Edit by edit: an antibody against a DIP1984 family protein

The target here is a DIP1984 family protein from an unclassified Paenibacillus, possibly just one domain of it. The binder is an antibody Fv, a heavy-chain and a light-chain variable domain. All the structures and binding outcomes below are computer predictions; nothing has been measured in a laboratory.

The site poses a mixed chemical problem. One part is helical, with leucines and a valine that offer greasy surface between charged side chains. The other is a loop crowded with glutamates, along with a glycine, a glutamine and prolines. A binder has to cover the greasy patches while living beside a good deal of negative charge.

Target sequence: MKFAEALVNRSDLTRKIAQLKQRLERVVKVQEGEEPPEQPEALLQELERAVNEQTILIRVINRSPMR

Starting binder: VH: EVQLVESGGGLVQPGGSLRLSCAASGFNVLWQQMHWVRQAPGKGLEWVAATFAILDSTTYADSVKGRFTISADTSKNTAYLQMNSLRAEDTAVYYCARFLGFPKLAYDYWGQGTLVTVSS VL: DIQMTQSPSSLSASVGDRVTITCRASQSIYSYLAWYQQKPGKAPKLLIYSASSLQSGVPSRFSGSRSGTDFTLTISSLQPEDFATYYCQQSRSKPTFGQGTKVEIK

The two are predicted to dock like this:
């Protein structure tokens, strides 16, 4: 993966992670029905994948010389 | 194997402070809700506070708001309860417990508890 | 906050008896209710979650049911090891517990 692509992907992932956290927070504290509007377990799994991907990108960026 | 171990309880004077620790093993505290639940001698269970580290989310019972602070150190896989301005009514065994989200919405693992006594 | 009113406060029963403990919620909590067993000097242990789902490793003599805001824990055939205090807990919002039911074996 090229350095420029890693920087763009990191920015996209940062935005995605922030969105997932907001969506998860809405369904965690108070249950407003017989089913939550989004499934918290699925949101957590997606968030974990995004955070793991971000960790990989941070290593790529930190190890890459400037291109 | 999931295990929770509380520590930091003891005898303290009214107005004093204590920090409780909950060392977790068998899971990553970052991805789980960690709660403190207390039980005064001979009494029932009372929820105190919750943290969800990945969200930087905390909630408190009204009886402890402004006096207690829940936190987590994910590098040590440990949750904490900082208790300030302690009162006699805070005397209890303090349990840490893992709270599972929807659909279970229940505490599946508890520590052994640590006793906090607030007395002159 | 949602109050949980648990009854009875205590009961005595013989081995083999059917025991029933109830909790009433002050408002709708759907099926967001758990039951715990606590023995003296020990932490609570989860028995039932989601009103009627049996936790792994819990004997099948324990069951839970719901009718509106009324919830019931049933022990179909009481055993000597079931001497304990039982608590319900709602999880629709900030957790609240019933005051407990002490079960004594005759």
């Amino acid at each position: 993966m090229k350095f420029a692509e890693a920087l763009v992907n990191r920015s996209d992932l940062t935005r995605k992670i922030a969105q997932l956290k907001q969506r998860l927070e809405r369904v965690v504290k108070v249950q407003e029905g017989e089913e939550p509007p989004e499934q918290p377990e699925a949101l957590l799994q997606e968030l974990e994948r995004a955070v793991n991907e971000q960790t990989i990108l941070i290593r790529v960026i930190n190890r890459s010389p400037m291109r | 194997e999931v295990q929770l171990v509380e520590s930091g309880g003891g005898l303290v004077q009214p107005g004093g402070s204590l920090r409780l620790s909950c060392a977790a093993s068998g899971f990553n505290v970052l991805w789980q809700q960690m709660h403190w639940v207390r039980q005064a001698p001979g009494k029932g269970l009372e929820w105190v506070a919750a943290t969800f580290a990945i969200l930087d989310s905390t909630t408190y019972a009204d009886s402890v708001k402004g006096r207690f602070t829940i936190s987590a150190d994910t590098s040590k896989n440990t949750a904490y309860l900082q208790m300030n301005s302690l009162r006699a009514e805070d005397t209890a065994v303090y349990y840490c417990a893992r709270f599972l989200g929807f659909p279970k919405l229940a505490y599946d693992y508890w520590g052994q508890g640590t006793l906090v006594t607030v007395s002159s | 906050d949602i109050q949980m009113t648990q009854s009875p406060s205590s009961l005595s029963a013989s081995v083999g008896d059917r025991v029933t403990i109830t909790c009433r919620a002050s408002q709708s909590i759907y099926s967001y209710l758990a039951w715990y067993q606590q023995k003296p000097g020990k932490a609570p242990k989860l028995l039932i979650y989601s009103a009627s789902s049996l936790q792994s490793g819990v004997p099948s003599r324990f069951s839970g049911s719901r009718s509106g805001t009324d919830f019931t824990l049933t022990i179909s055939s009481l055993q000597p090891e079931d001497f304990a205090t039982y608590y319900c807990q709602q999880s629709r919002s900030k957790p609240t517990f019933g005051q407990g039911t002490k079960v004594e074996i005759k």

Residues are numbered sequentially along each chain. In the starting model, heavy-chain Trp31, Phe52 and Leu55 cover the target's helices, touching Leu24, Leu44, Leu47 and Val51 among others. Heavy-chain Phe102 lies by the target's Glu35, Pro36 and Pro40. Light-chain Tyr30, Tyr32 and Arg92 handle the loop from Gln31 to Glu34, where Arg92 forms a salt bridge with Glu32. This design is the first baseline.

1. Should heavy-chain Phe102 become Tyr, recognition of the target is predicted to improve, so this mutant becomes the baseline. The residue sits in CDR-H3, and both side chains rest against the target's Glu35, Pro36 and Pro40. The edit keeps the aromatic ring and adds a hydroxyl. That polar group may suit the charged surroundings better, though the listed contacts are the same and don't show why.

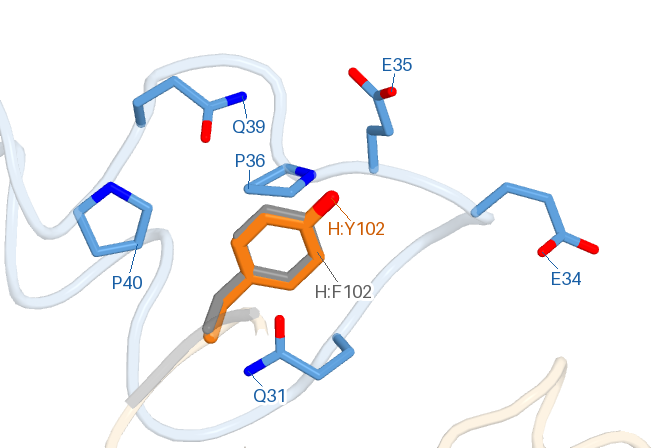
Heavy-chain Phe102 to Tyr beside the target's Glu35, Pro36 and Pro40, with the old side chain in gray, the new one in orange and target residues in blue. These views use one predicted model apiece and draw its polar contacts as dashes; the discussion ignores those that don't recur across predictions.

2. Versus the baseline, the mutant combining heavy-chain Phe52 to Leu with heavy-chain Tyr102 to Asn is predicted to bind far worse, and it is dropped. Phe52, in CDR-H2, covers the target's Val28 and Leu44, while Tyr102 covers Glu35, Pro36 and Pro40. The model can't place either replacement reliably. Both edits remove an aromatic ring, a likely handicap, but the pair can't show which loss matters more.

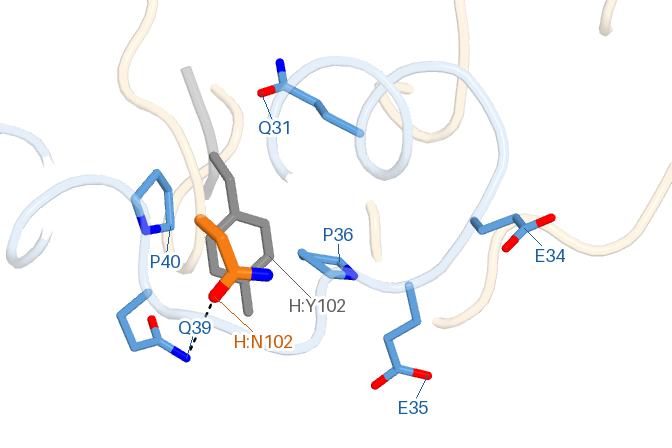
Heavy-chain Tyr102 to Asn, near the target's Glu35, Pro36 and Pro40.

3. Model output for heavy-chain Tyr102 to Met: severely impaired predicted binding to the target, so the baseline stays. Tyr102 lays its ring against Glu35, Pro36 and Pro40; the position of Met102 is too uncertain to read contacts from. Met is sizeable and greasy but flexible and not aromatic, which suggests that bulk alone doesn't replace the ring.

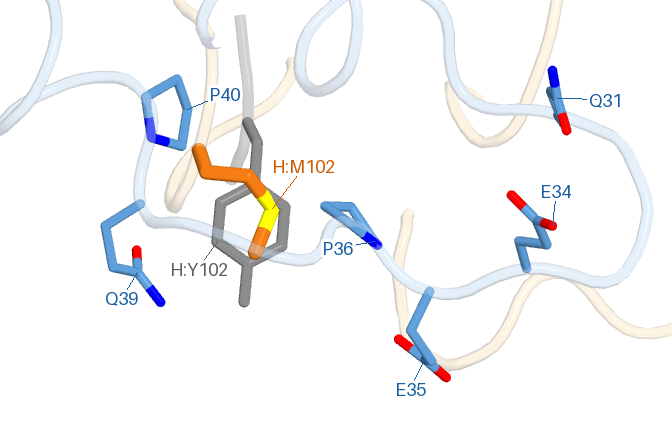
Heavy-chain Tyr102 to Met, near the target's Glu35, Pro36 and Pro40.

4. The variant of this binder with heavy-chain Thr58 to Asn and light-chain Ser31 to Gln is predicted to be a stronger binder than the baseline, and it takes over that role. Thr58, in CDR-H2, only grazes the target's Lys29, and Asn58 has no lasting contact. Ser31, in CDR-L1, starts with none, whereas the Gln31 side chain hydrogen-bonds to the backbone of the target's Glu34. Light-chain Tyr32 also gains packing on Glu34. The new hydrogen bond is a plausible source of the gain, but the edits are never tested apart.

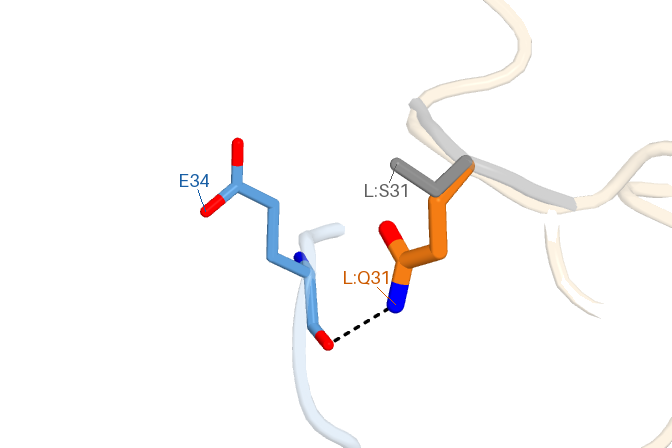
Light-chain Ser31 to Gln, facing the target's Glu34.

5. Should heavy-chain Ile54 become Phe and heavy-chain Thr59 become Ser, recognition of the target is predicted to deteriorate sharply, and the baseline is kept. In CDR-H2, the backbone of Ile54 hydrogen-bonds to the target's Lys21, and Thr59 packs against Lys29. Phe54 instead packs on Lys21, Leu47 and Val51, while Ser59 loses its contact. Nearby, Phe52 gains Leu24 and light-chain Tyr32 gains Gly33, but Trp31 lets go of Leu44. The lost hydrogen bond may contribute; still, these mixed changes don't fully explain so large a drop, or divide it between the edits.

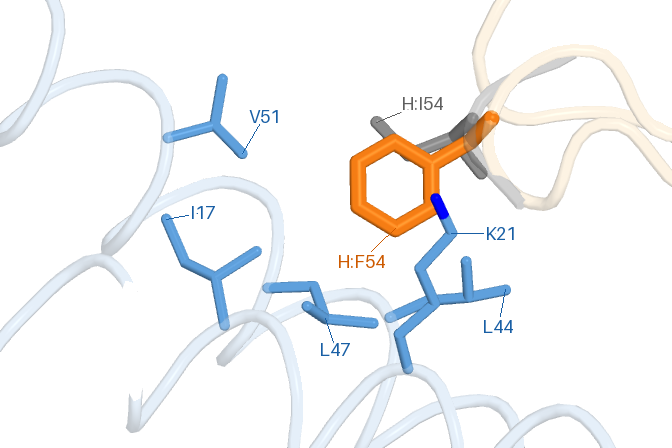
Heavy-chain Ile54 to Phe, by the target's Lys21, Leu47 and Val51.

6. Versus the baseline, heavy-chain Tyr102 to Ala is predicted to bind far worse, and the edit isn't carried forward. Tyr102 covers Glu35, Pro36 and Pro40, and the model gives no dependable placement for Ala102. Ala has only a methyl group, so the likely cost is most of the surface that the ring covers.

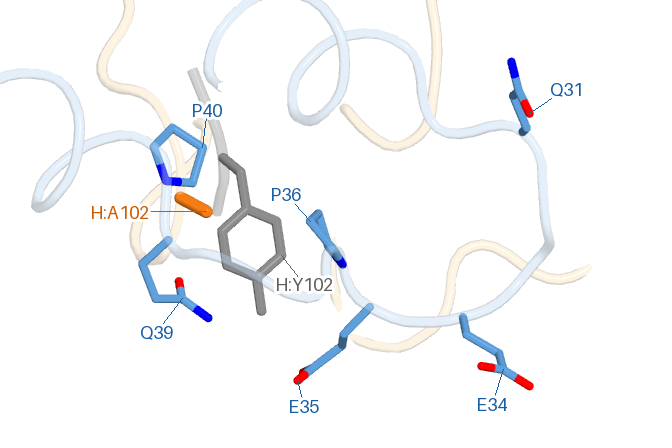
Heavy-chain Tyr102 to Ala, near the target's Glu35, Pro36 and Pro40.

7. Model output for heavy-chain Leu55 to Gln: severely impaired predicted binding to the target, leaving the baseline in place. Leu55, in CDR-H2, nestles against the target's Lys21, Leu24 and Glu25. Where Gln55 would settle is unclear. Gln is close to Leu in size but polar, so a poorer match to greasy Leu24 is a reasonable inference.

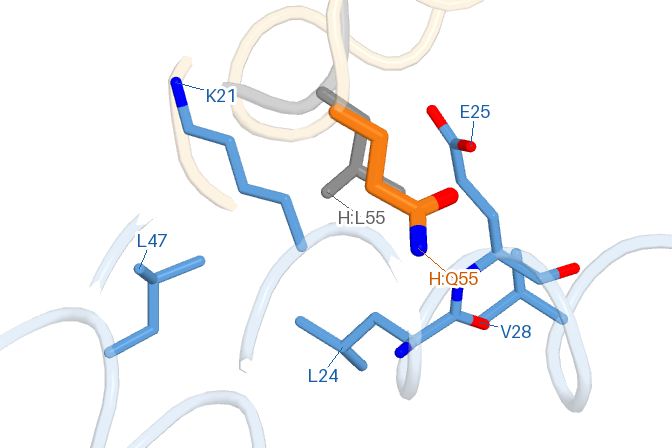
Heavy-chain Leu55 to Gln, laid onto the earlier design's pose, near the target's Lys21, Leu24 and Glu25.

8. The light-chain Tyr30 to Asp variant of this binder is predicted to be a far weaker binder than the baseline, which stands. Tyr30, in CDR-L1, rests on the target's Glu32, Gly33 and Glu34. Asp30 has no trustworthy position in the model. The edit gives up the ring and brings a negative charge towards two glutamates, and both changes probably hurt.

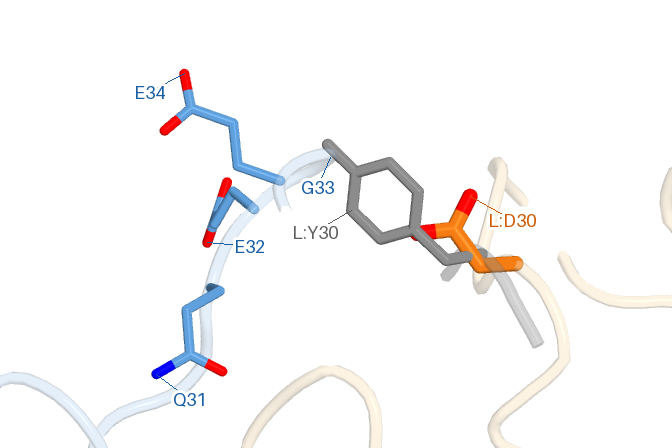
Light-chain Tyr30 to Asp, near the target's Glu32, Gly33 and Glu34.

9. Should heavy-chain Tyr102 become Val and light-chain Tyr32 become Thr, recognition of the target is predicted to deteriorate sharply, so neither edit is kept. Tyr102 covers Glu35, Pro36 and Pro40. Tyr32 packs on Gln31 and Glu34, and its side chain hydrogen-bonds to the backbone of Gly33 and Glu34. Neither replacement is placed with confidence. Two aromatic rings go at once, which probably costs contact, but the shares can't be separated.

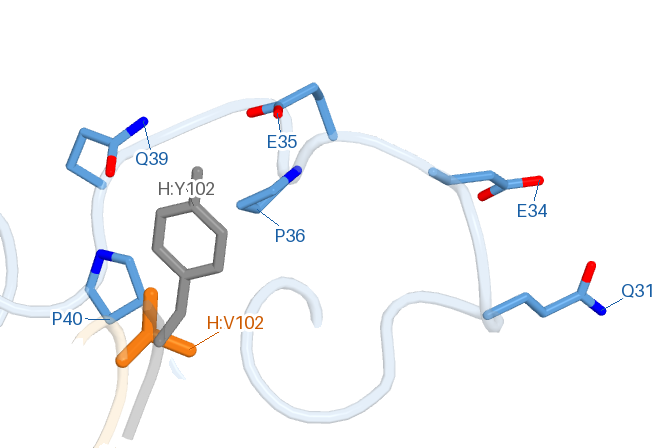
Heavy-chain Tyr102 to Val, near the target's Glu35, Pro36 and Pro40.

10. Versus the baseline, heavy-chain Leu55 to Glu is predicted to bind far worse, and the baseline is unchanged. Leu55 packs on Lys21, Leu24 and Glu25, and the model leaves Glu55 without a reliable position. Lys21 might seem an attractive partner for a negative charge, but Leu24 is greasy and Glu25 is itself negative. Losing the nonpolar side chain is the likelier problem, since uncharged Gln fares badly here too.

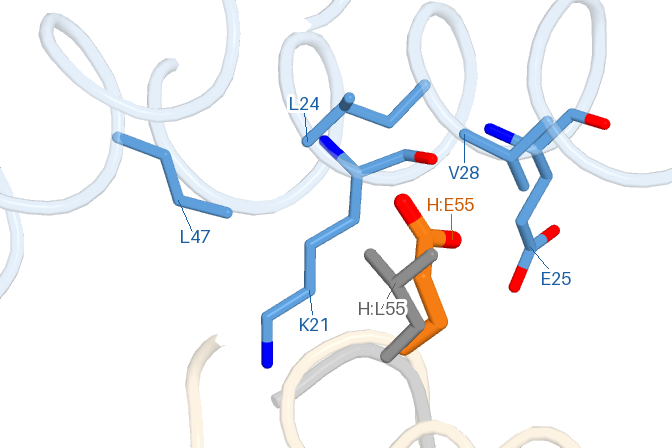
Heavy-chain Leu55 to Glu, laid onto the earlier design's pose, near the target's Lys21, Leu24 and Glu25.

11. Model output for heavy-chain Leu55 to Tyr with light-chain Tyr30 to Pro: severely impaired predicted binding to the target, and the mutant is set aside. Leu55 packs on Lys21, Leu24 and Glu25; Tyr30 packs on Glu32, Gly33 and Glu34. Neither new side chain has a credible placement. Tyr is bulkier than Leu and Pro lacks an aromatic ring, so either edit could be at fault.

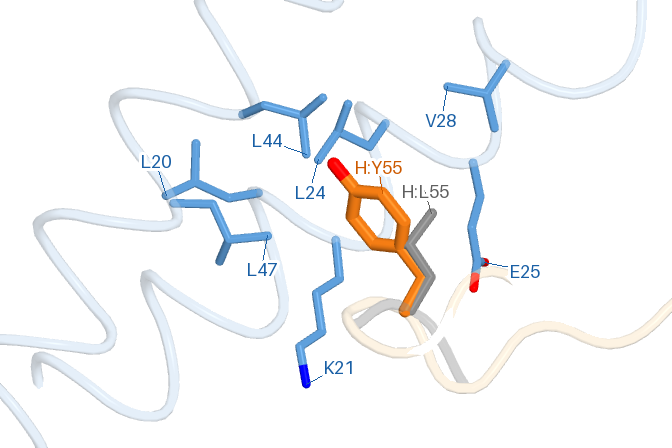
Heavy-chain Leu55 to Tyr, laid onto the earlier design's pose, near the target's Lys21, Leu24 and Glu25.

12. The variant of this binder with light-chain Tyr30 to Asn and light-chain Ser93 to Arg is predicted to be a far weaker binder than the baseline, which remains. Tyr30 packs on Glu32, Gly33 and Glu34, while Ser93, in CDR-L3, merely brushes Lys29 and Val30. Asn30 hydrogen-bonds to the backbone of Gly33, and Arg93 forms a salt bridge with Glu32, but Tyr32 loses its packing on Glu34. The new polar contacts apparently don't make up for the lost aromatic packing, though the pair leaves each edit's share open.

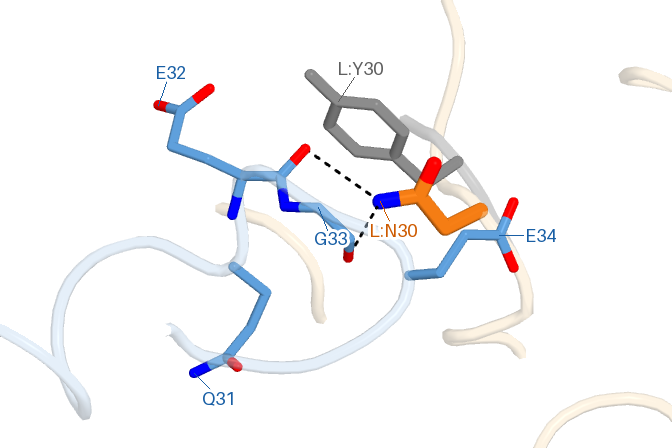
Light-chain Tyr30 to Asn, near the target's Glu32, Gly33 and Glu34.

13. Should light-chain Tyr30 and light-chain Tyr32 both become Asp, recognition of the target is predicted to deteriorate sharply, and the baseline holds. Together the two tyrosines cover the loop from Gln31 to Glu34, and Tyr32 also hydrogen-bonds to its backbone. Neither Asp can be placed with confidence. Two added negative charges beside Glu32 and Glu34 should be unfavorable, but the pair doesn't isolate the effect of Tyr32.

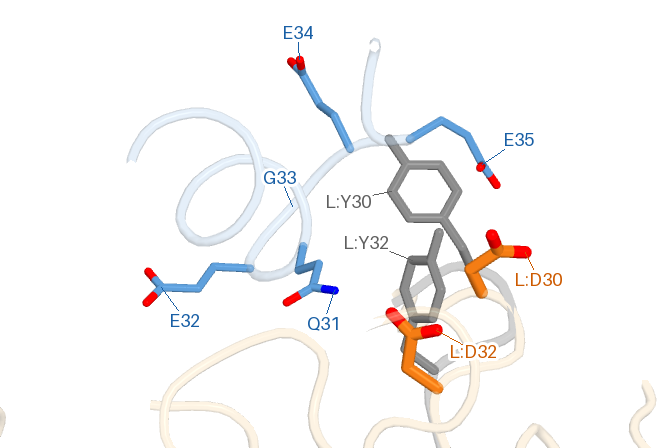
Light-chain Tyr30 to Asp and Tyr32 to Asp, near the target's Glu32, Gly33 and Glu34.

14. Versus the baseline, light-chain Ser93 to Thr is predicted to bind about equally well, so the baseline isn't replaced. Both side chains only skim the target's Lys29 and Val30, and Tyr32 picks up packing on Gly33. The edit adds one methyl group at the edge of the interface and keeps the hydroxyl, which fits so small an effect.

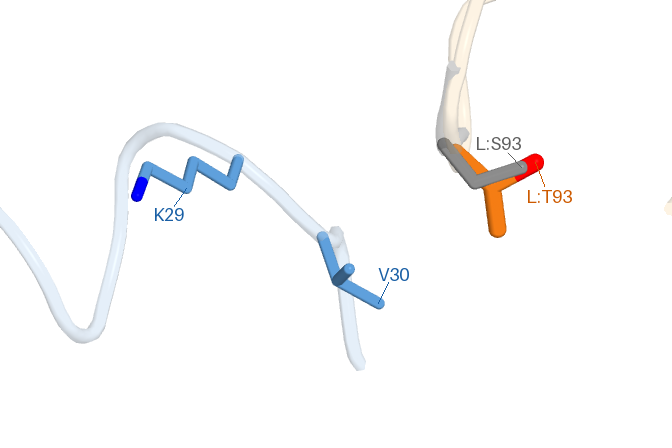
Light-chain Ser93 to Thr, near the target's Lys29 and Val30.

15. Model output for light-chain Tyr30 to Leu: severely impaired predicted binding to the target, and the edit is dropped. Tyr30 packs on Glu32, Gly33 and Glu34; Leu30 holds no lasting contact with the target. Leu is greasy but has neither ring nor hydroxyl, so nonpolar character alone seems insufficient beside these glutamates.

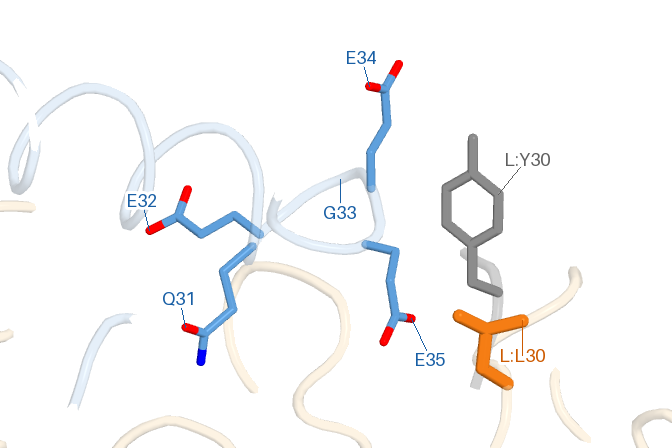
Light-chain Tyr30 to Leu, near the target's Glu32, Gly33 and Glu34.

16. The heavy-chain Tyr102 to Leu variant of this binder is predicted to be a far weaker binder than the baseline, which is retained. Tyr102 packs on Glu35, Pro36 and Pro40, while the location of Leu102 remains unresolved. Leu supplies greasy bulk without an aromatic ring, and the ring again looks like the feature that is missed.

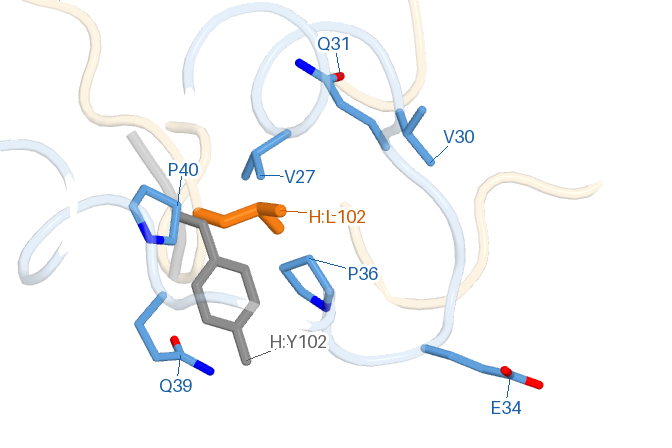
Heavy-chain Tyr102 to Leu, near the target's Glu34, Pro36 and Pro40.

17. Should heavy-chain Leu105 become Glu, recognition of the target is predicted to deteriorate sharply, and the baseline stays. Leu105, in CDR-H3, packs on the target's Gln31. Glu105 keeps that packing and adds a hydrogen bond to Gln31, and Phe52 gains Leu24, but light-chain Tyr32 loses Glu34. A negative charge near a glutamate-rich loop is a likely penalty, one that a single extra hydrogen bond wouldn't necessarily offset.

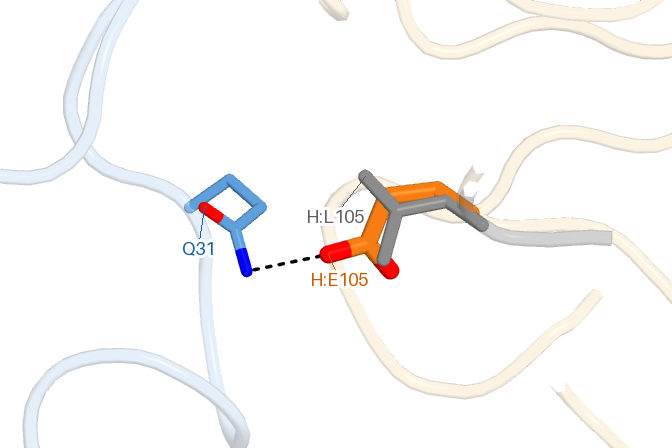
Heavy-chain Leu105 to Glu, beside the target's Gln31.

The best design is therefore the mutant from the fourth trial. It carries heavy-chain Phe102 to Tyr, heavy-chain Thr58 to Asn and light-chain Ser31 to Gln, and it is predicted to bind better than the starting antibody. Its modelled interface deserves moderate confidence.

Final binder: VH: EVQLVESGGGLVQPGGSLRLSCAASGFNVLWQQMHWVRQAPGKGLEWVAATFAILDSNTYADSVKGRFTISADTSKNTAYLQMNSLRAEDTAVYYCARFLGYPKLAYDYWGQGTLVTVSS VL: DIQMTQSPSSLSASVGDRVTITCRASQSIYQYLAWYQQKPGKAPKLLIYSASSLQSGVPSRFSGSRSGTDFTLTISSLQPEDFATYYCQQSRSKPTFGQGTKVEIK

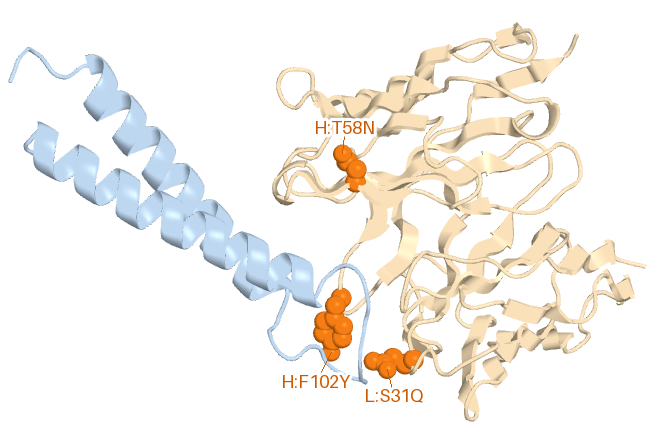
The whole final complex, with the target in pale blue, the binder in pale orange and the side chains that differ from the start as orange spheres.

What does this target want from a binder? Beside Glu35, Pro36 and Pro40, the predictions favor an aromatic side chain at heavy-chain 102, with Tyr ahead of Phe. Met, Ala and Leu each fall far behind on their own, and Asn and Val do so in pairs. Against Lys21, Leu24 and Glu25, they favor Leu at heavy-chain 55: Gln and Glu both fail there, and Tyr fails alongside a second edit.

On the glutamate-rich loop, the predictions favor Tyr at light-chain 30. Asp and Leu lose heavily alone, as do Asn and Pro in combination. Light-chain Tyr32 also looks worth keeping for its packing and backbone hydrogen bonds, although it is only ever changed together with another tyrosine. Gln at light-chain 31 is a promising way to reach the backbone of Glu34, with the caveat that it arrives with a second edit.

Heavy-chain Leu105 is better left uncharged than made Glu, and heavy-chain Phe52, Ile54 and Thr59 are best kept until their edits are tested singly. Light-chain 93 tolerates Thr, but offers no predicted gain from it. Heavy-chain Trp31 and light-chain Arg92 are never changed, so their importance is inferred from contacts alone: Trp31 covers the helix leucines, and Arg92 pairs its positive charge with Glu32. Overall, the predictions favor aromatic rings by the loop and a compact greasy side chain by Leu24, and they warn against adding negative charge near the glutamates or trading a well-packed side chain for one new polar contact.